# Fitting a minibinder to a TFIIS-type domain

A tyrosine sits on a strand of this target, offering a ring that can pack against hydrocarbon and a hydroxyl that can form hydrogen bonds. Leucine and valine share the strands with it, while nearby helices bring charged side chains to the site. The target is a TFIIS-type domain-containing protein from Acidobacteriaceae, and the sequence used here may be just one of its domains. Every complex below was modeled, and every binding outcome is a prediction drawn from those models rather than a measurement.

Target sequence: MSGGGGLTVDERAFYKESETTKPIQLNCPFCRTVDNYDLRWLVRTKIPNLPRHADERDRAKFAKAQSYMVLLDDKAMCKNMRCRKRFDVSGVKTTAFI

Starting binder: GEEEDDEERDERKKRLLLEVLDQFIRELKRSGEPGDRRFAESIESFKERMEESDLDDALFFYEQLRSVGKILINPSILDKFDRAIDRVFKKVLQ

Computed backbone of the complex, before any changes:
């Protein structure tokens, strides 16, 4: 029976999703040049109000919800023209609460 | 009578959840895939919040973690993670 479960709001429904680009400072592991890289983030912004059909359990969860963002890019290409190697994005947080 | 009161049972359930997450973090870090490592770091972030929370809040943070996993990780790997966690959640929710 999916009635109660079908009325339970998925936590993703607490959010409006958008994508943004933020500059992040990275250190190339090959040439050691530090530069800023525009990386993409999925942003989940808490909606102002739940739908009317949400039950009390969902409203309690929504009260706890915080906006957050998730880093989408896992690689960068070095901006140093003499290097230009691809490297893994590391040393930075991949989930940030807003 | 219960040998274990409600607070002790909740703490045991939360500890089991955190232990499963630790195991999965180790597996993800071992894989060498950057996406797997990124998800492992996300698990660590949510784990920090769960440690400071009661079981109900920790379960909510796990729900958020699942939705992040769908973004970051290969679906077949996520399915393995989901099955392991679902077994814990079935025990916890009963």
């Amino acid at each position: 029976m999916s009635g109660g479960g079908g009325l339970t709001v998925d936590e993703r429904a607490f959010y409006k999703e958008s994508e943004t680009t933020k500059p992040i400072q990275l250190n190339c592991p090959f040439c050691r040049t530090v530069d800023n890289y525009d990386l993409r983030w999925l942003v989940r912004t808490k909606i102002p109000n739940l739908p009317r059909h949400a039950d009390e359990r969902d409203r309690a969860k929504f009260a706890k919800a915080q906006s957050y963002m998730v880093l989408l890019d896992d690689k960068a290409m070095c901006k140093n023209m003499r290097c230009r190697k691809r490297f893994d994005v590391s040393g930075v947080k991949t989930t940030a609460f807003i | 009578g219960e040998e274990e009161d409600d607070e002790e049972r909740d703490e045991r359930k939360k500890r089991l959840l955190l232990e499963v997450l630790d195991q999965f973090i180790r597996e993800l870090k071992r894989s060498g895939e950057p996406g797997d490592r990124r998800f492992a770091e996300s698990i660590e972030s949510f784990k920090e919040r769960m440690e400071e929370s009661d079981l109900d809040d920790a379960l909510f943070f796990y729900e958020q973690l699942r939705s992040v996993g769908k973004i970051l990780i290969n679906p077949s790997i996520l399915d393995k993670f989901d099955r392991a966690i679902d077994r814990v959640f079935k025990k916890v929710l009963q």

The 94-residue minibinder met the target mainly through its second and third helices and the loop between them. Helix 2 lay along target T94, T95 and F97, while helix 3 ran from the target's helical residues across to its strands. In each round, a script made one or more mutations in the binder, and the result was compared with the best design so far.

## The second and third helices and their connecting loop

Round 1 combined E41R, E48K and E63A, which together were predicted to be strongly deleterious. Binder E63, on helix 3, had formed a salt bridge with target K61, something alanine cannot do. On helix 2, E41 had only grazed target V92 and T94, and E48 had no lasting contact. The variant could not be placed on the target with confidence. The lost bridge may have mattered, but so may the large shift toward positive charge.

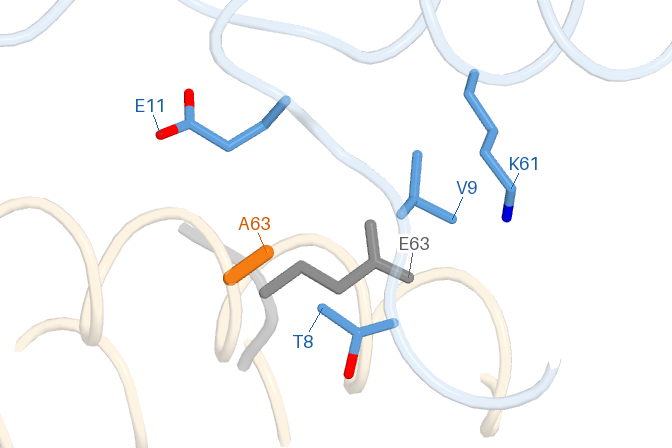
E63A beside target E11 and K61, with the old side chain in gray, the new one in orange and target residues in blue. In every panel, a dashed line is a polar contact in that particular model; the discussion ignores those that don't recur across predictions.

In round 2, R49K, F60R and K70F were computed to be very unfavorable. Binder R49, on helix 2, had hydrogen-bonded to target Q66 and rested on F97. On helix 3, F60 had nestled among target F14, K61, K64 and A65, while K70 had no regular partner. No reliable binding mode emerged. Arginine seems a poor match for a patch lined by lysines, although this round could not separate its effect from the others.

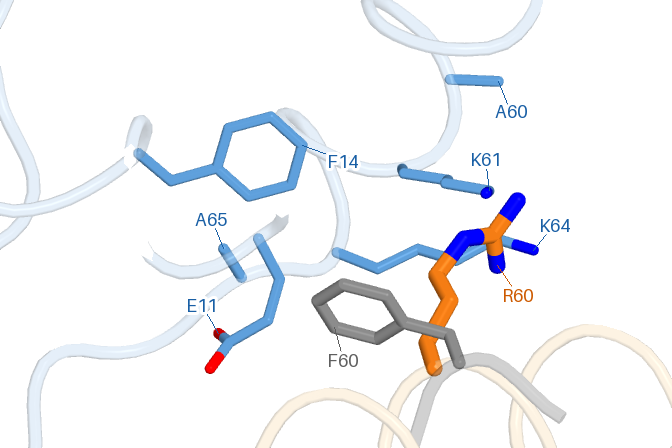
F60R, laid onto the earlier design's pose, among target F14, K61, K64 and A65.

Round 3 tested D57W alone, and it was predicted to be deleterious. From the connecting loop, binder D57 had leaned on target K64 and formed a salt bridge with it. With tryptophan there, the binder's position became uncertain. A bulky, uncharged ring probably could not replace a small acid facing this basic surface.

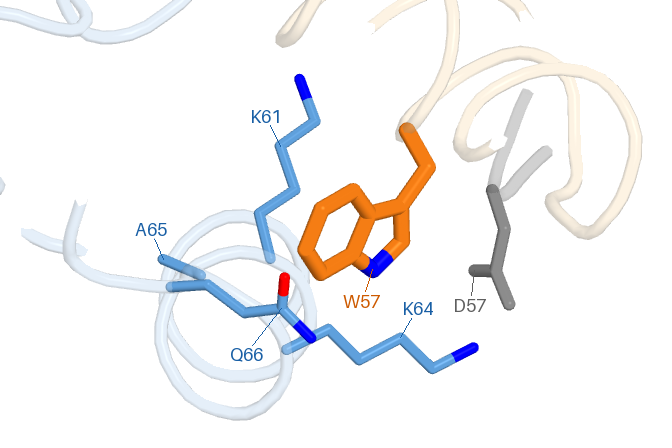
D57W near target K61, K64, A65 and Q66.

F46E, in round 4, was predicted to be neutral. Binder F46, on helix 2, had packed against target T95 and F97, whereas glutamate only brushed K93. Binder R38 also lost its hold on target T94 and its hydrogen bond to the L71 backbone. Meanwhile, binder V68 gained contact with target T95, and binder L72 with the target's own L72. That new packing may have offset the losses. The design kept F46.

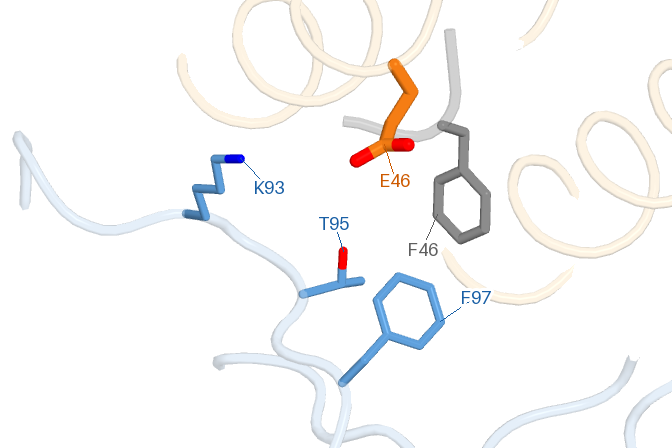
F46E with target K93, T95 and F97.

## Facing the target's strands

Round 5 brought S67M, computed to be unfavorable. Binder S67, on helix 3, had hydrogen-bonded to target E11 and R44, and the methionine variant had no dependable placement. A serine hydroxyl can both donate and accept hydrogen bonds, which suits a spot between an acid and a base. Methionine likely removed that fit while adding bulk.

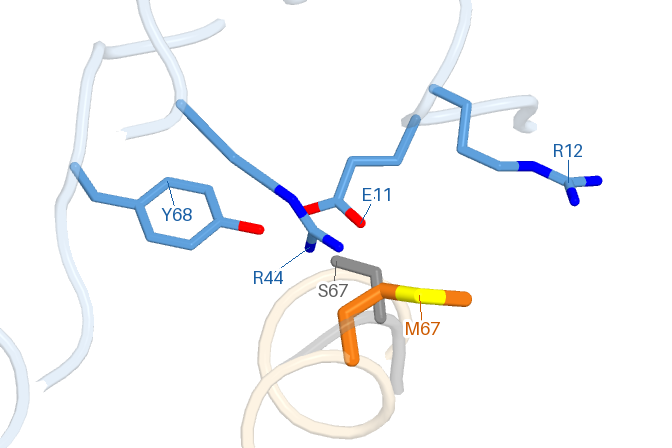
S67M near target E11, R12, R44 and Y68.

In round 6, the neighboring mutation V68Y was predicted to be severely deleterious. Binder V68 had packed against target Y68, the strand tyrosine, and V70. After the change, the model no longer settled on a convincing complex. Valine presumably filled the available space, leaving a much larger ring unable to fit without displacing the helix.

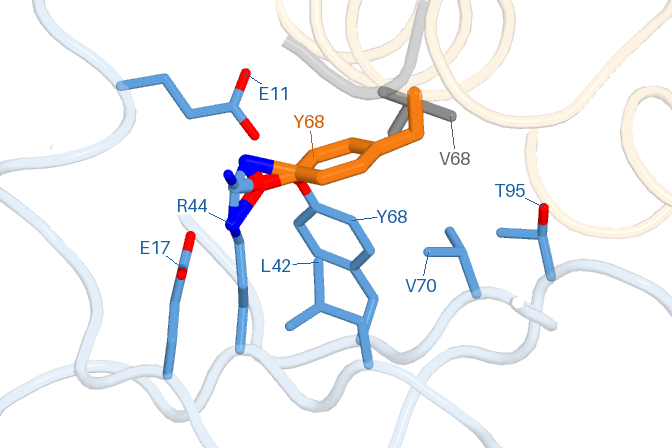
Binder V68Y facing target L42, R44, Y68, V70 and T95.

The prediction for R49H, in round 7, was that it would be deleterious. On helix 2, arginine had been long enough to lie against target F97 while hydrogen-bonding to Q66. Histidine is shorter and usually uncharged, and the variant's orientation on the target was unresolved. Reach and the flat guanidinium tip may both count here, a reading compatible with the lysine variant in round 2.

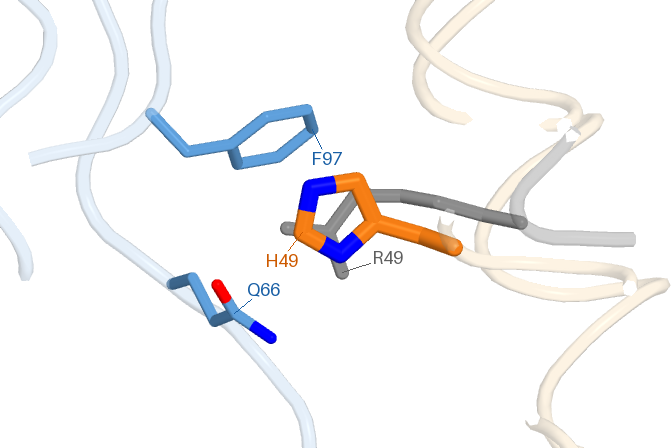
R49H beside target Q66 and F97.

## Around the start of helix 3

Round 8 introduced L59D, which was computed to be highly favorable and became the best design so far. Neither leucine nor aspartate touched the target consistently from this position on helix 3. Elsewhere, target T94 traded its hydrogen bonds with binder S42 and the R38 backbone for one with binder E41. These shifts did not explain so large a gain. An acid near the start of a helix can stabilize it, and the negative charge might also complement the basic target surface nearby, but both ideas are inferences.

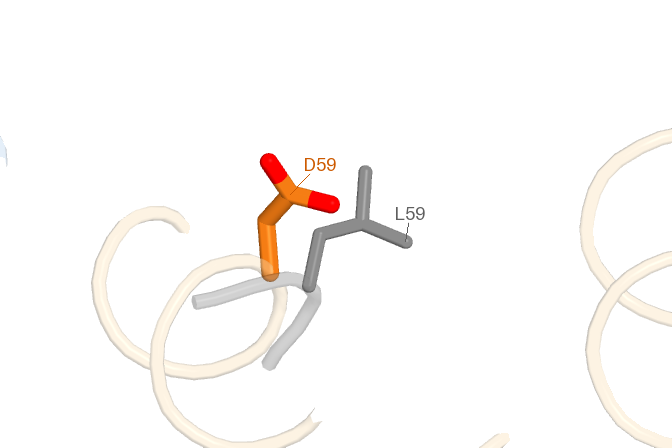
L59D, with no target residue close enough to be drawn.

In round 9, E2M, D56F and F60L were jointly predicted to be beneficial, and all were carried forward alongside L59D. Binder position 2 made no sustained contact before or after. In the connecting loop, D56 had lacked a partner, whereas F56 hydrogen-bonded to target K64 through its backbone, so its ring was not the direct link. L60 kept the packing on target F14, K61 and A65, and touched K64 in place of E11. Target E11 gained packing from binder E63 but lost a hydrogen bond with Q64. The loop and helix may have seated better, though no single mutation could claim the credit.

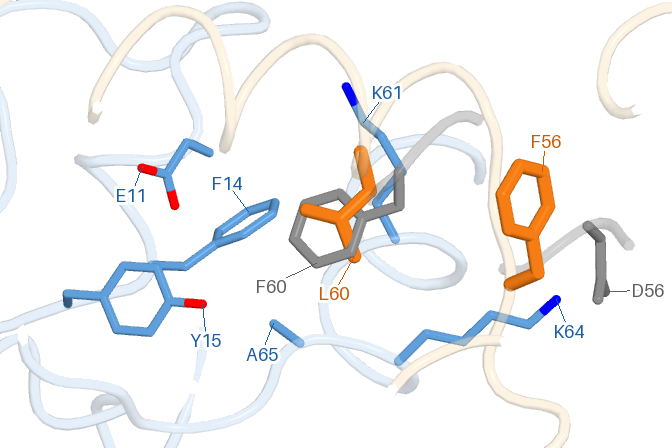
F60L and D56F near target E11, F14, K61, K64 and A65.

## Along helix 3 and the loop before it

K70E, the mutation in round 10, was computed to be strongly unfavorable. Binder K70 had made no persistent contact, yet the glutamate variant lacked a credible binding mode, so lost contacts could not account for the result. Reversing the charge may have caused repulsion from nearby target E17 or disturbed the binder itself.

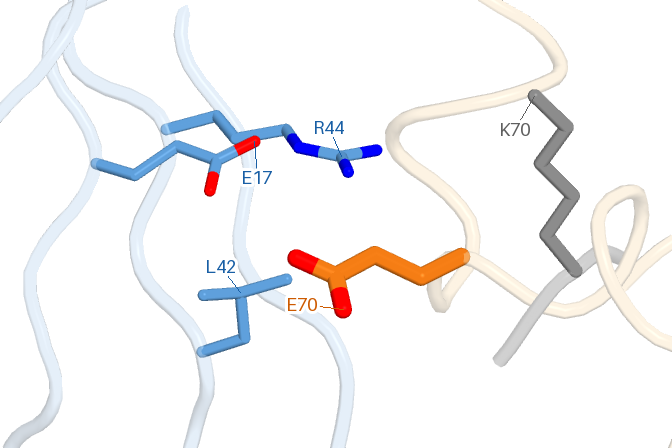
K70E, laid onto the earlier design's pose, near target E17, L42 and R44.

Round 11 grouped R49M, L55N and L60E, a set predicted to be highly deleterious. Binder R49 had been bonded to target Q66 and packed on it and F97, loop residue L55 had rested on K64 and Q66, and L60 had occupied the patch around F14. The variant's placement was unreliable. Methionine lacks arginine's hydrogen-bonding tip, and glutamate put a charge where leucine had met an aromatic ring and the hydrocarbon stems of lysines. Either could have hurt, as could the change at 55.

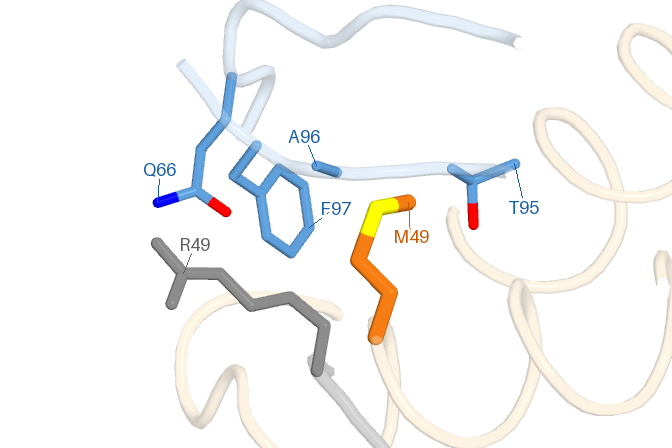
R49M near target Q66, T95 and F97.

For round 12, L55S, F56I and D59E were computed to be very unfavorable. Binder L55 had packed on target K64 and Q66, and F56 had made its backbone bond to K64, but serine and isoleucine merely skimmed that lysine. In the best design so far, binder D59 had come to form a salt bridge with target R57; the longer glutamate paired with K61 instead. Binder S45 gained a hydrogen bond to the target T95 backbone. The loosened loop and redirected acid plausibly outweighed that gain, though their shares were unknown.

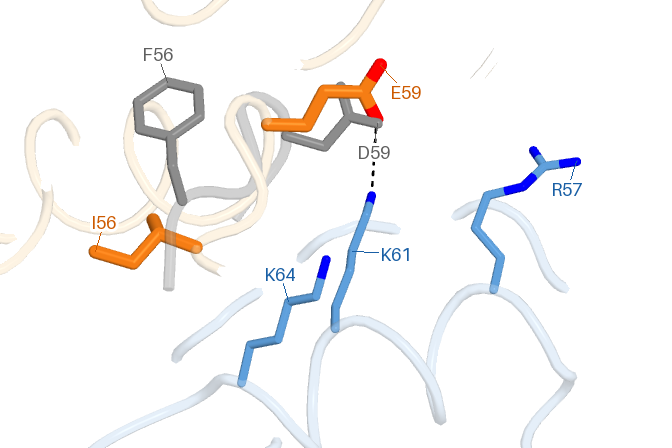
D59E and F56I with target R57, K61 and K64.

Round 13 changed only I71T, and it was predicted to be strongly deleterious. Binder I71, on helix 3, had packed against target L42, while threonine made only glancing contact with target L42, R44, V70 and L72. Farther away, binder P34 gained packing on target D88, and binder E41 lost its bond to T94. Threonine is branched like isoleucine but smaller and more polar, so it probably left this hydrophobic surface poorly covered.

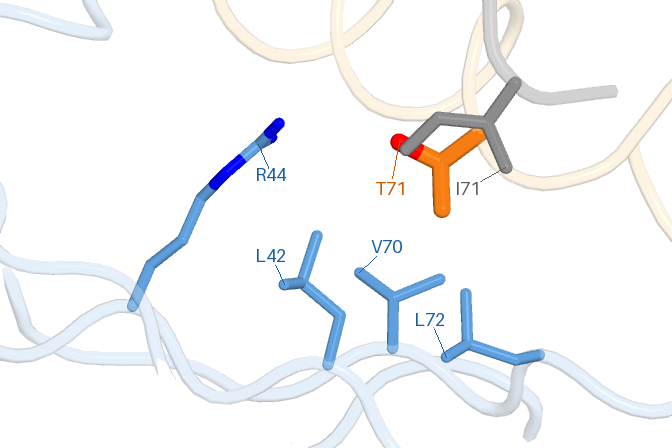
I71T facing target L42, R44, V70 and L72.

## Helix 1 and the main binding face

In round 14, E7Q was predicted to be neutral and was not kept. Neither side chain engaged the target from this position on binder helix 1, which suggests that its charge mattered little to the interface.

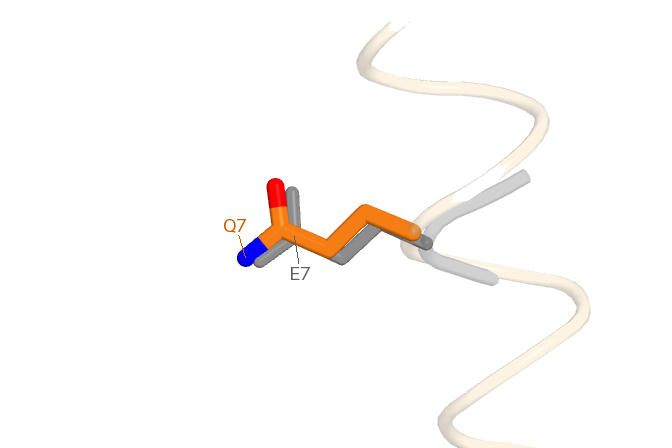
E7Q, with no target residue near enough to be shown.

E41H, Q64N and L72F made up round 15 and were computed to be highly unfavorable. Binder E41 had hydrogen-bonded to target T94, and binder L72 had packed on that same threonine. Binder Q64, on helix 3, had lain against target E11 and bonded to Y15. The variant yielded no trustworthy arrangement. Asparagine may have been too short to reach Y15, or the new rings may have crowded T94.

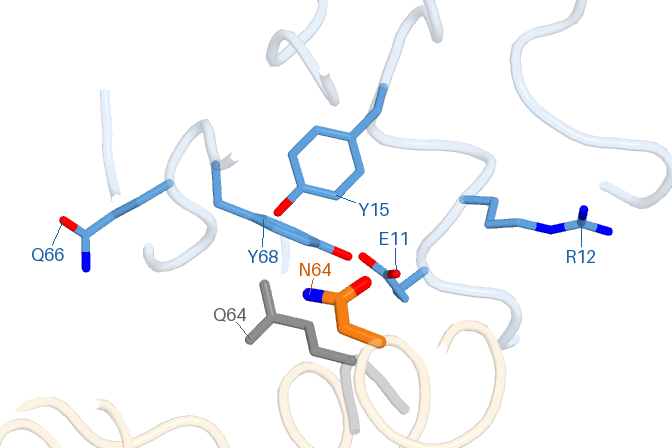
Q64N, laid onto the earlier design's pose, near target E11, Y15, Q66 and Y68.

Round 16 tried L55A, predicted to be neutral, and the leucine stayed. Alanine in the binder's loop still packed on target K64 but lost Q66, while binder D57 gained packing on K64. Leucine's extra bulk therefore seemed dispensable, a reason not to pin rounds 11 and 12 on its loss alone.

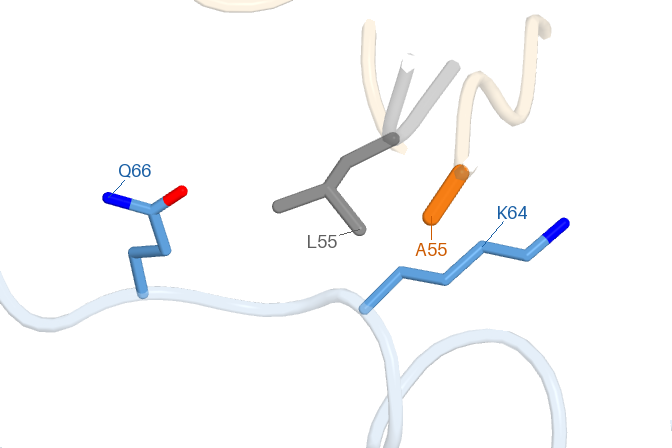
L55A beside target K64 and Q66.

## What the target asks of a binder

The best design overall came from round 9 and carried E2M, D56F, L59D and F60L. It was predicted to be far more favorable than the start, with a confidently modeled interface.

Final binder: GMEEDDEERDERKKRLLLEVLDQFIRELKRSGEPGDRRFAESIESFKERMEESDLFDADLFYEQLRSVGKILINPSILDKFDRAIDRVFKKVLQ

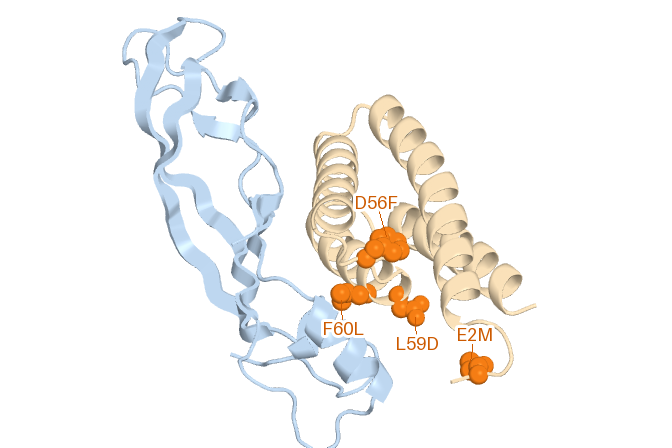
The whole final complex, with the target in pale blue, the binder in pale orange and side chains that differ from the start as orange spheres.

The predictions favor a helix 3 that matches the target's strands in size and polarity. Binder position 68 suits a compact hydrophobic residue against target Y68 and V70, and position 71 a full-sized one against L42. Position 67 suits a small hydroxyl between target E11 and R44. On helix 2, arginine at 49 is favored for spanning target Q66 and F97.

Toward the target's basic helical surface, the models favor aspartates at binder 57 and 59, both paired with target R57 in the final complex. A hydrophobic residue at 60 against target F14, glutamate at 63 for K61 and glutamine at 64 for Y15 complete that face, although these were changed only in combinations. Binder positions 7, 46 and 55 each tolerated a substitution.

The predictions argue against added bulk at binder 57, 67 or 68, histidine at 49, a smaller polar residue at 71 and an acid at 70. They also favor attention to charge just outside the visible contacts, since changes at 59 and 70 had large computed effects from positions that had not been steadily touching the target.